User: The target is a DUF1330 domain-containing protein from Actinomycetes.

Target sequence: MPAYVIVEAEVQDEAIGLAYWKLAEPSIRQYGGHYLVATKPEVQEGDWPGRAIVLEFPNLDQARTWYDSPEYRAAREIRKTGVKVRLIFAEGMTAA

Starting minibinder sequence: MTDAEELRNMSLNLLKLIDEDKEKDVKKLFKDASKLFNSFMKRYKKNYGDDGGSPEQRREKSKMKGMMLAATGIFAFYMKEQAAKRQ

Modelled complex:
Amino acid sequence: MPAYVIVEAEVQDEAIGLAYWKLAEPSIRQYGGHYLVATKPEVQEGDWPGRAIVLEFPNLDQARTWYDSPEYRAAREIRKTGVKVRLIFAEGMTAA
Amino acid sequence: MTDAEELRNMSLNLLKLIDEDKEKDVKKLFKDASKLFNSFMKRYKKNYGDDGGSPEQRREKSKMKGMMLAATGIFAFYMKEQAAKRQ
């Protein structure tokens, strides 16, 4: 079953955000993922103070491997002082 | 302009030079950023010790560390890609 990584990312510092993105993007591809959504969302209800990002991986184990990879760990260290995130994993549904 | 603001500007310029694939300029700028960071950390330690300083001074040190980590990360990534191209 495909897995999704759903992210709310609020950039607090532009330089940190750009550096994070520079490392994060290739790490996603390297581990079999790709972007479905990467945008400033149209907020209908509640608060969403930053960007909305949705990644798709072939399965949850691959998303976990990516998240803990040396490549993405380097990006995670960079974002600590300049990007606030909420990041979750969710398994997809099988088409009905 | 504070040292953190200067290092931040260097990190933005580093990203620009990387996108332009100007390897010699990337190496030079990273060396200069490293010198600024090391100079700041030496002055900080001399003035306040490893764990001293006011809350404001500690925030500046934290910003310097974060910016240098970012600069180092993007530099290391770029240099790894450059090495791969030479294979």

All structures and binding outcomes here are computed, not measured.

Does the binder replacement I74V tend to improve or spoil binding?

Reply: It is predicted to improve it, so this variant becomes the incumbent, the design that edits build on. Valine, in helix 3, touches target Ala19, Lys22 and Leu23 just as isoleucine does. The smaller side chain may fit more comfortably, but the contacts alone don't explain the gain.

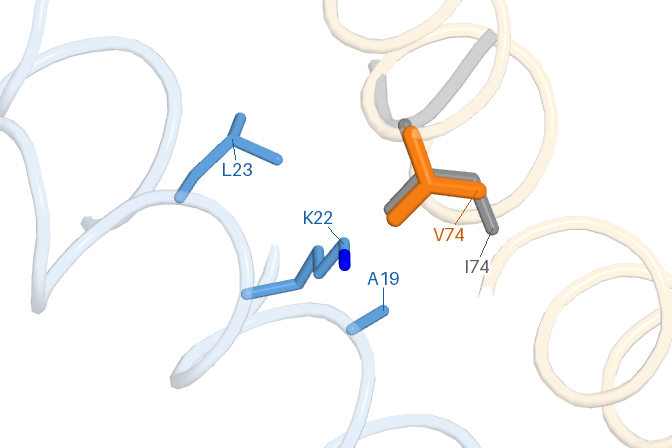
I74V beside target Ala19, Lys22 and Leu23, with the old side chain gray, the new one orange and target residues blue. Each close-up shows one of several predicted models, with close polar atoms joined by dashes; the text counts only contacts that most of the models share.

User: Is L69F a gain-of-affinity replacement?

Reply: No, predicted affinity falls sharply. Both side chains reach from helix 3 to target Glu77 and Ile78, so the difficulty may be the rigid ring's shape.

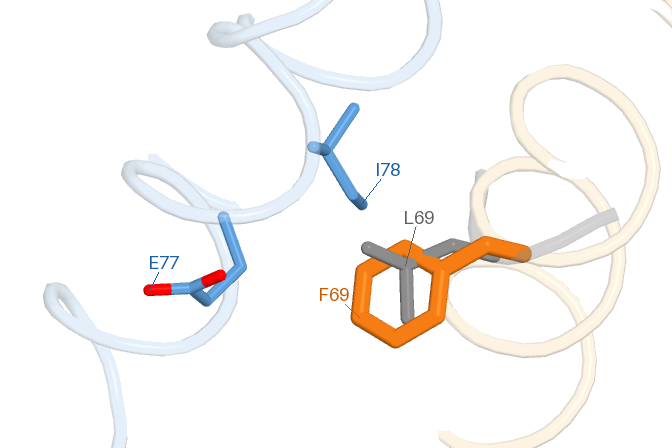
L69F beside target Glu77 and Ile78.

User: If R8N and L15W were made together, would binding suffer?

Reply: Yes, predicted binding would suffer badly. In the incumbent's helix 1, Arg8 forms a salt bridge with target Asp13, and Leu15 rests against target Leu18, Ala19 and Lys22. The variant cannot be placed reliably; lost charge, added bulk or both could be responsible.

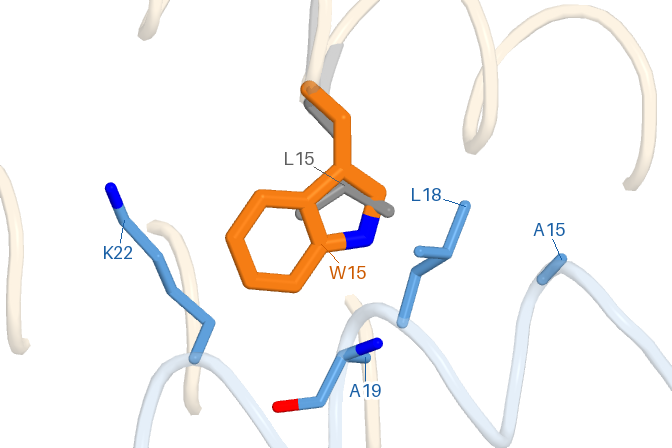
L15W overlaid on the incumbent's pose, with target Ala15, Leu18, Ala19 and Lys22.

User: Does G73Y help or harm binding?

Reply: It greatly harms modelled binding. Gly73 in binder helix 3 only grazes target Leu23 and Ile78. Tyrosine reaches target Ala74, Glu77 and Ile78, but binder Val74 loses contact with target Lys22, suggesting that the ring props the surfaces apart.

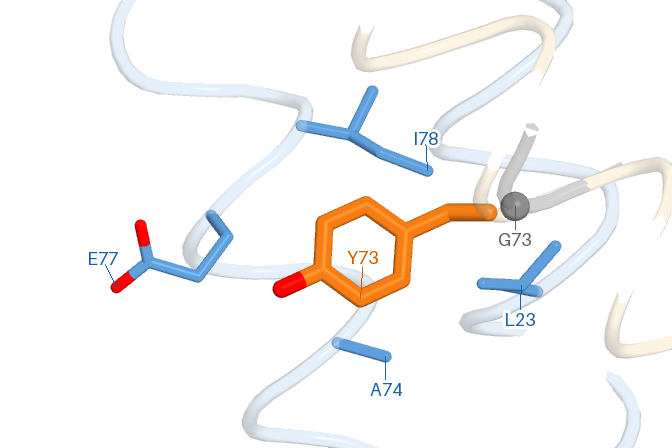
G73Y with target Leu23, Ala74, Glu77 and Ile78.

User: Does L69W raise affinity?

Reply: No, computed affinity drops steeply. Binder Leu69 lies against target Glu77 and Ile78, whereas tryptophan yields no dependable binding arrangement. As with phenylalanine, an aromatic ring seems to fit poorly.

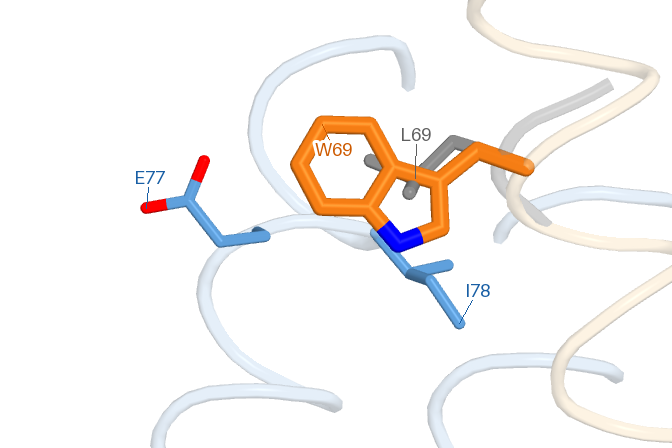
L69W near target Glu77 and Ile78.

User: Would binding suffer with G73P?

Reply: Yes, severely, according to the prediction. Glycine's light touch on target Leu23 and Ile78 gives way to an uncertain placement. Proline can distort a helix and, like tyrosine, may need room that is unavailable here.

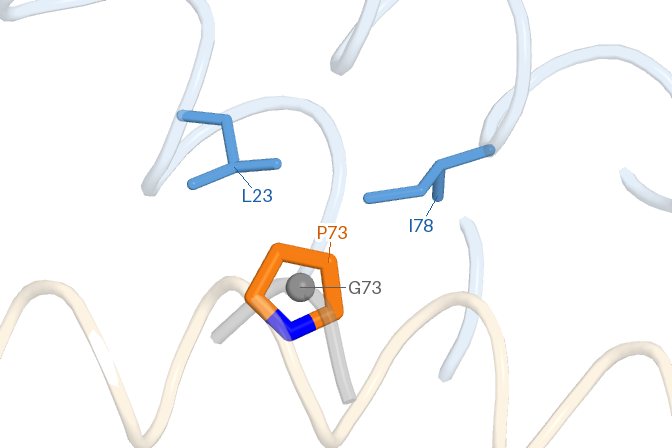
G73P near target Leu23 and Ile78.

User: Does A70M improve or spoil binding?

Reply: It is expected to spoil it badly. Binder Ala70, in helix 3, sits against target Ile78, and the variant has no clear bound position. Methionine may overfill a space suited to a methyl group.

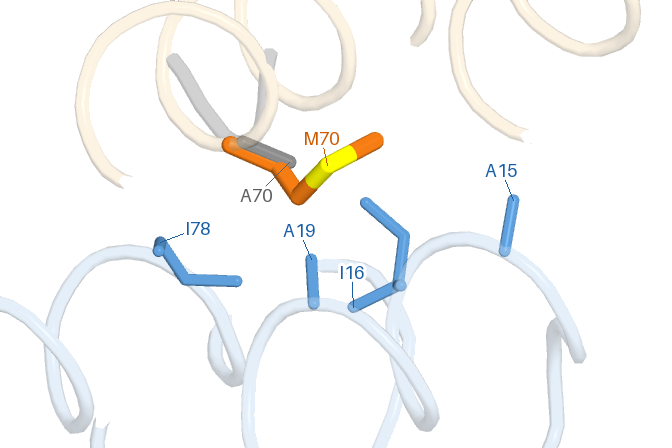
A70M overlaid on the incumbent's pose, with target Ala15, Ile16, Ala19 and Ile78.

User: Is A70W a gain-of-affinity replacement?

Reply: No, predicted affinity is far lower. A large double ring replaces the methyl group touching target Ile78, and no trustworthy complex emerges. Crowding is again plausible.

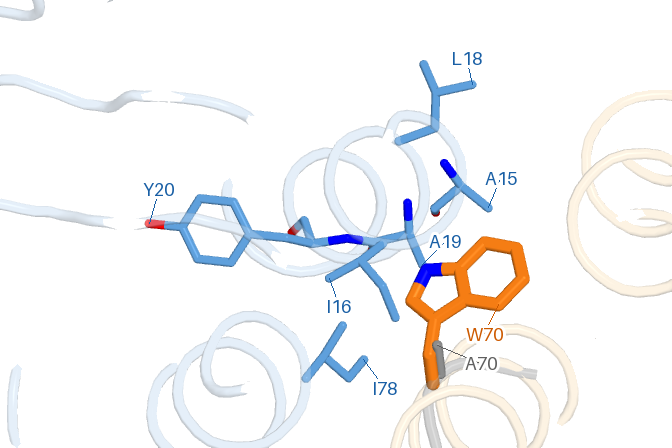
A70W overlaid on the incumbent's pose, with target Ala15, Ile16, Leu18, Ala19, Tyr20 and Ile78.

User: If R8V were made, would binding suffer?

Reply: Yes, modelled binding would be much weaker. Valine cannot reproduce arginine's salt bridge to target Asp13, and the variant's placement is uncertain. The charge pair probably matters, although valine is also less suited to helices.

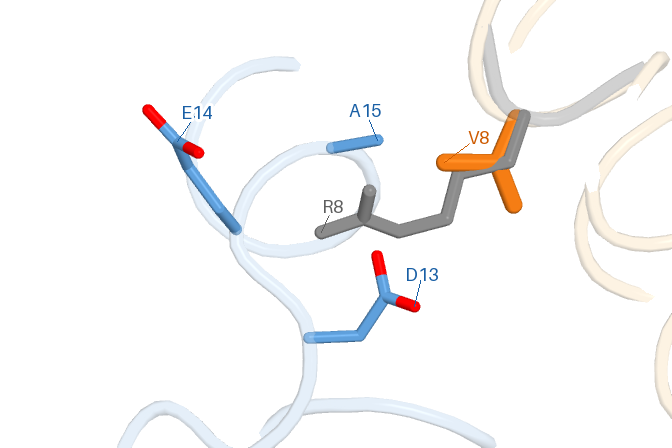
R8V overlaid on the incumbent's pose, with target Asp13, Glu14 and Ala15.

User: Does G66K tend to improve or spoil binding?

Reply: It improves predicted binding and joins I74V in the incumbent. Glycine, in helix 3, scarcely reaches target Ile16 and Thr81. Lysine settles against that threonine, while binder Arg8 gains contact with target Ala15. Added packing and a steadier helix could both contribute.

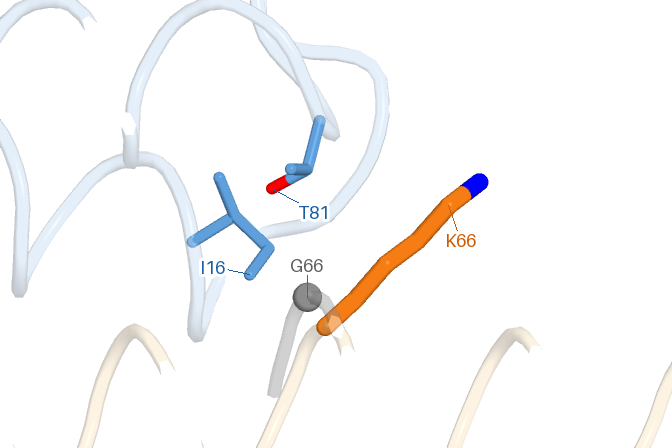
G66K beside target Ile16 and Thr81.

User: Does L69E bring a gain in affinity?

Reply: No, it brings a large predicted loss. Leucine touches target Ile78 in this incumbent, whereas glutamate puts a negative charge near target Glu77. Repulsion is likely, and together with the aromatic variants this suggests that both charge and shape matter here.

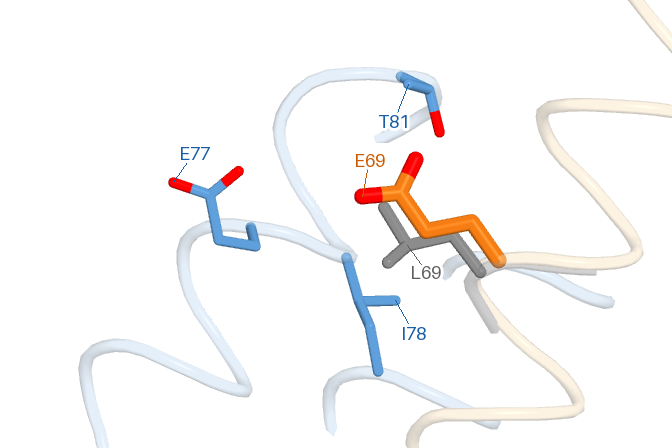
L69E with target Glu77, Ile78 and Thr81.

User: Would binding suffer if S11L and M67Y were made together?

Reply: No, predicted binding would improve, and both enter the incumbent. In helix 1, serine has no lasting target contact, while leucine meets target Ala15. In helix 3, methionine touches target Ala15 and Ile16; tyrosine keeps the latter contact and adds packing and a hydrogen bond with target Asp13.

Binder Lys66 also gains a salt bridge to that aspartate and contact with target Ile16, and binder Ala70 regains contact with target Ile78. Nonpolar packing and polar pairing may both help, but neither replacement can be credited alone.

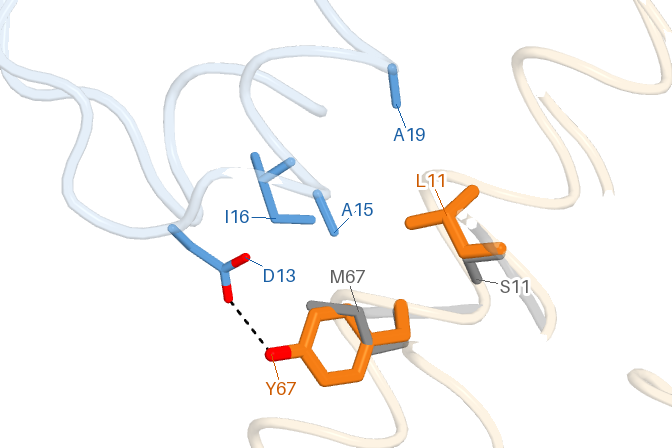
M67Y and S11L with target Asp13, Ala15, Ile16 and Ala19.

User: Do L11I and V74M together help or harm binding?

Reply: They seem to do neither in the prediction, so the incumbent stays. Isoleucine only brushes target Ala15, where leucine packs. Methionine keeps valine's contact with target Ala19 but loses Lys22 and Leu23. Binder Leu15 and Ala70 also part from target Ala19 and Ile78, respectively. A new salt bridge between binder Lys80 and target Glu71 may compensate.

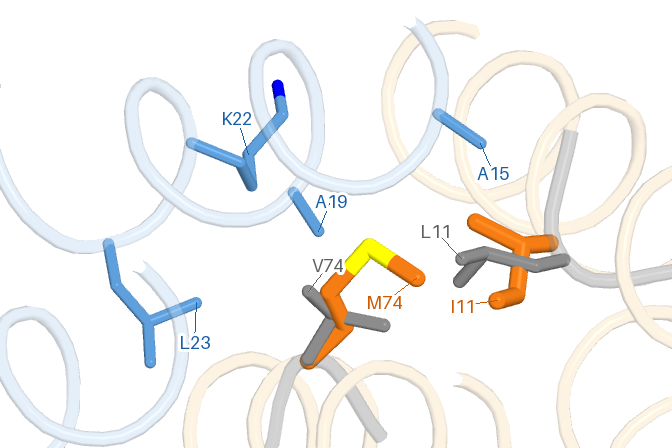
V74M and L11I with target Ala15, Ala19, Lys22 and Leu23.

User: Is Y67F with A70M a gain-of-affinity combination?

Reply: No, computed affinity falls greatly, and the bound arrangement is unresolved. Phenylalanine lacks tyrosine's hydroxyl for bonding to target Asp13, and methionine adds bulk near target Ile78. A70M is already damaging alone, so the cost of Y67F is unknown.

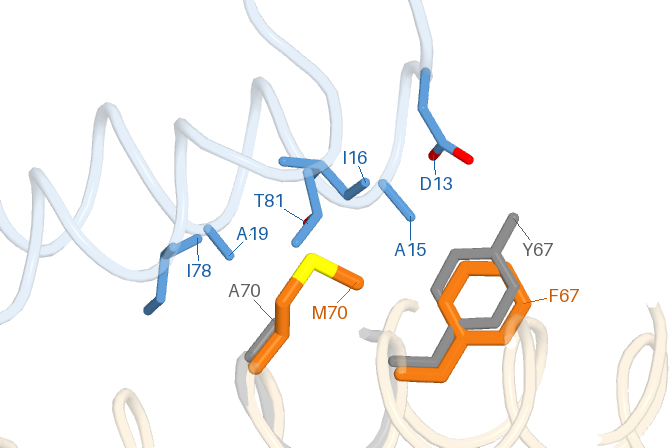
A70M and Y67F with target Asp13, Ala15, Ile16, Ala19, Ile78 and Thr81.

User: If N13E were made, would binding suffer?

Reply: No, it is expected to hold steady, and the incumbent is kept. Neither side chain at this helix 1 position consistently touches the target, which probably explains the tolerance.

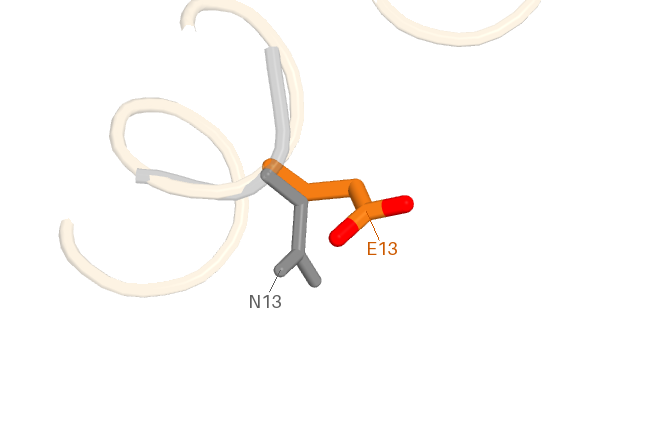
N13E, with no target residue close enough to be drawn.

User: Do R8N and A70F together tend to improve or spoil binding?

Reply: They are predicted to spoil it severely. In the incumbent, Arg8 forms a salt bridge with target Asp13 and touches target Ala15, while binder Ala70 rests against target Ile78. Where the variant sits on the target is unclear. Both the lost charge and crowding by the ring would fit the earlier results at these positions, but their effects cannot be separated here.

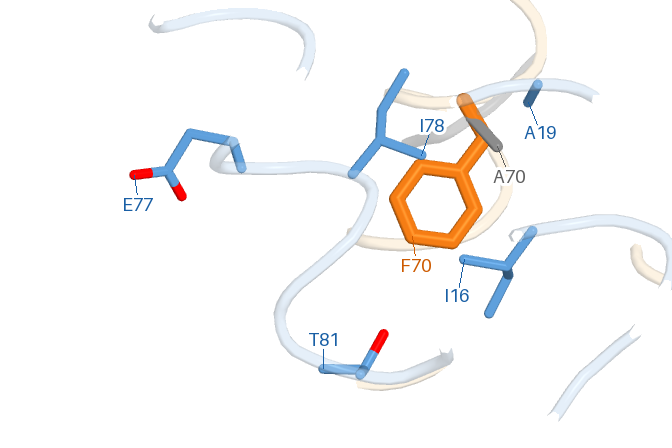
A70F with target Ile16, Ala19, Glu77, Ile78 and Thr81.

User: Is K66N a gain-of-affinity replacement?

Reply: No, predicted affinity is about the same, so the incumbent retains lysine. Asparagine still touches target Thr81 but gives up the salt bridge to target Asp13 and the contact with target Ile16. Those two interactions therefore appear dispensable.

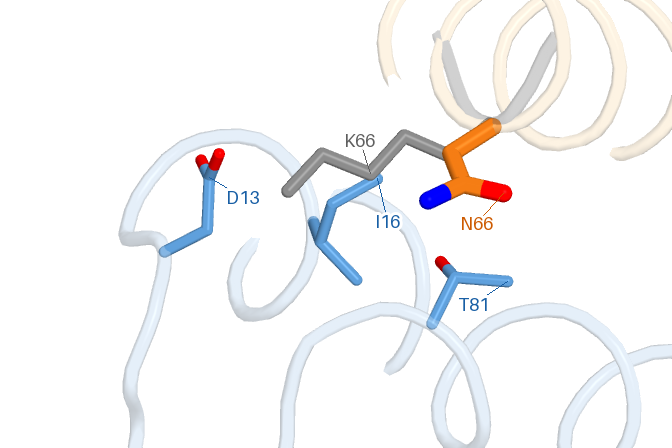
K66N with target Asp13, Ile16 and Thr81.

User: Which design is best overall?

Reply: It is the incumbent carrying I74V, G66K, S11L and M67Y. Its predicted binding is far better than the starting design's, and its interface is modelled with confidence.

Final sequence: MTDAEELRNMLLNLLKLIDEDKEKDVKKLFKDASKLFNSFMKRYKKNYGDDGGSPEQRREKSKMKKYMLAATGVFAFYMKEQAAKRQ

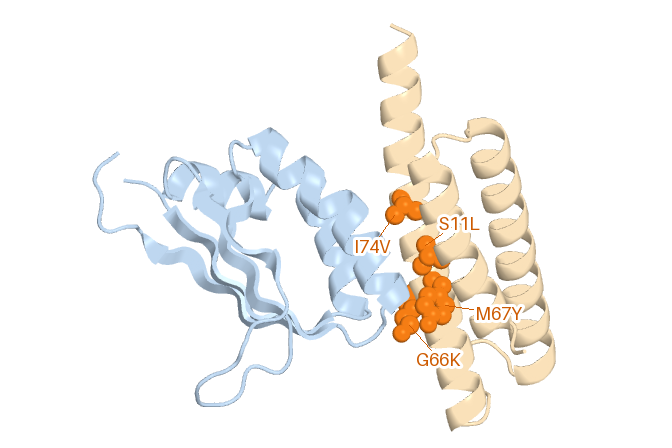
The whole final complex, with the target pale blue, the binder pale orange and side chains that differ from the start as orange spheres.

User: What does this target want from a binder?

Reply: The predictions favor nonpolar packing against the target's helices, flanked by complementary charges. On binder helix 1, Leu11 and Leu12 cover target Ala15, while Leu15 meets target Leu18, Ala19 and Lys22. Binder Arg8 pairs with target Asp13, a loop residue, and every variant lacking that arginine fares much worse. Binder Asp19 pairs with target Lys22, though no variant tests its importance.

On binder helix 3, the predictions favor lysine or asparagine at 66 to reach target Thr81, leucine at 69 beside target Glu77 and Ile78, and valine over isoleucine at 74. Binder Tyr67 offers target Asp13 a hydrogen bond, although its benefit is seen only together with S11L. Binder Phe77, also untested, covers target Leu23 and Pro26.

The predictions also favor keeping binder Ala70 and Gly73 small. They argue against bulk at either position, proline at 73, and aromatic or acidic side chains at 69.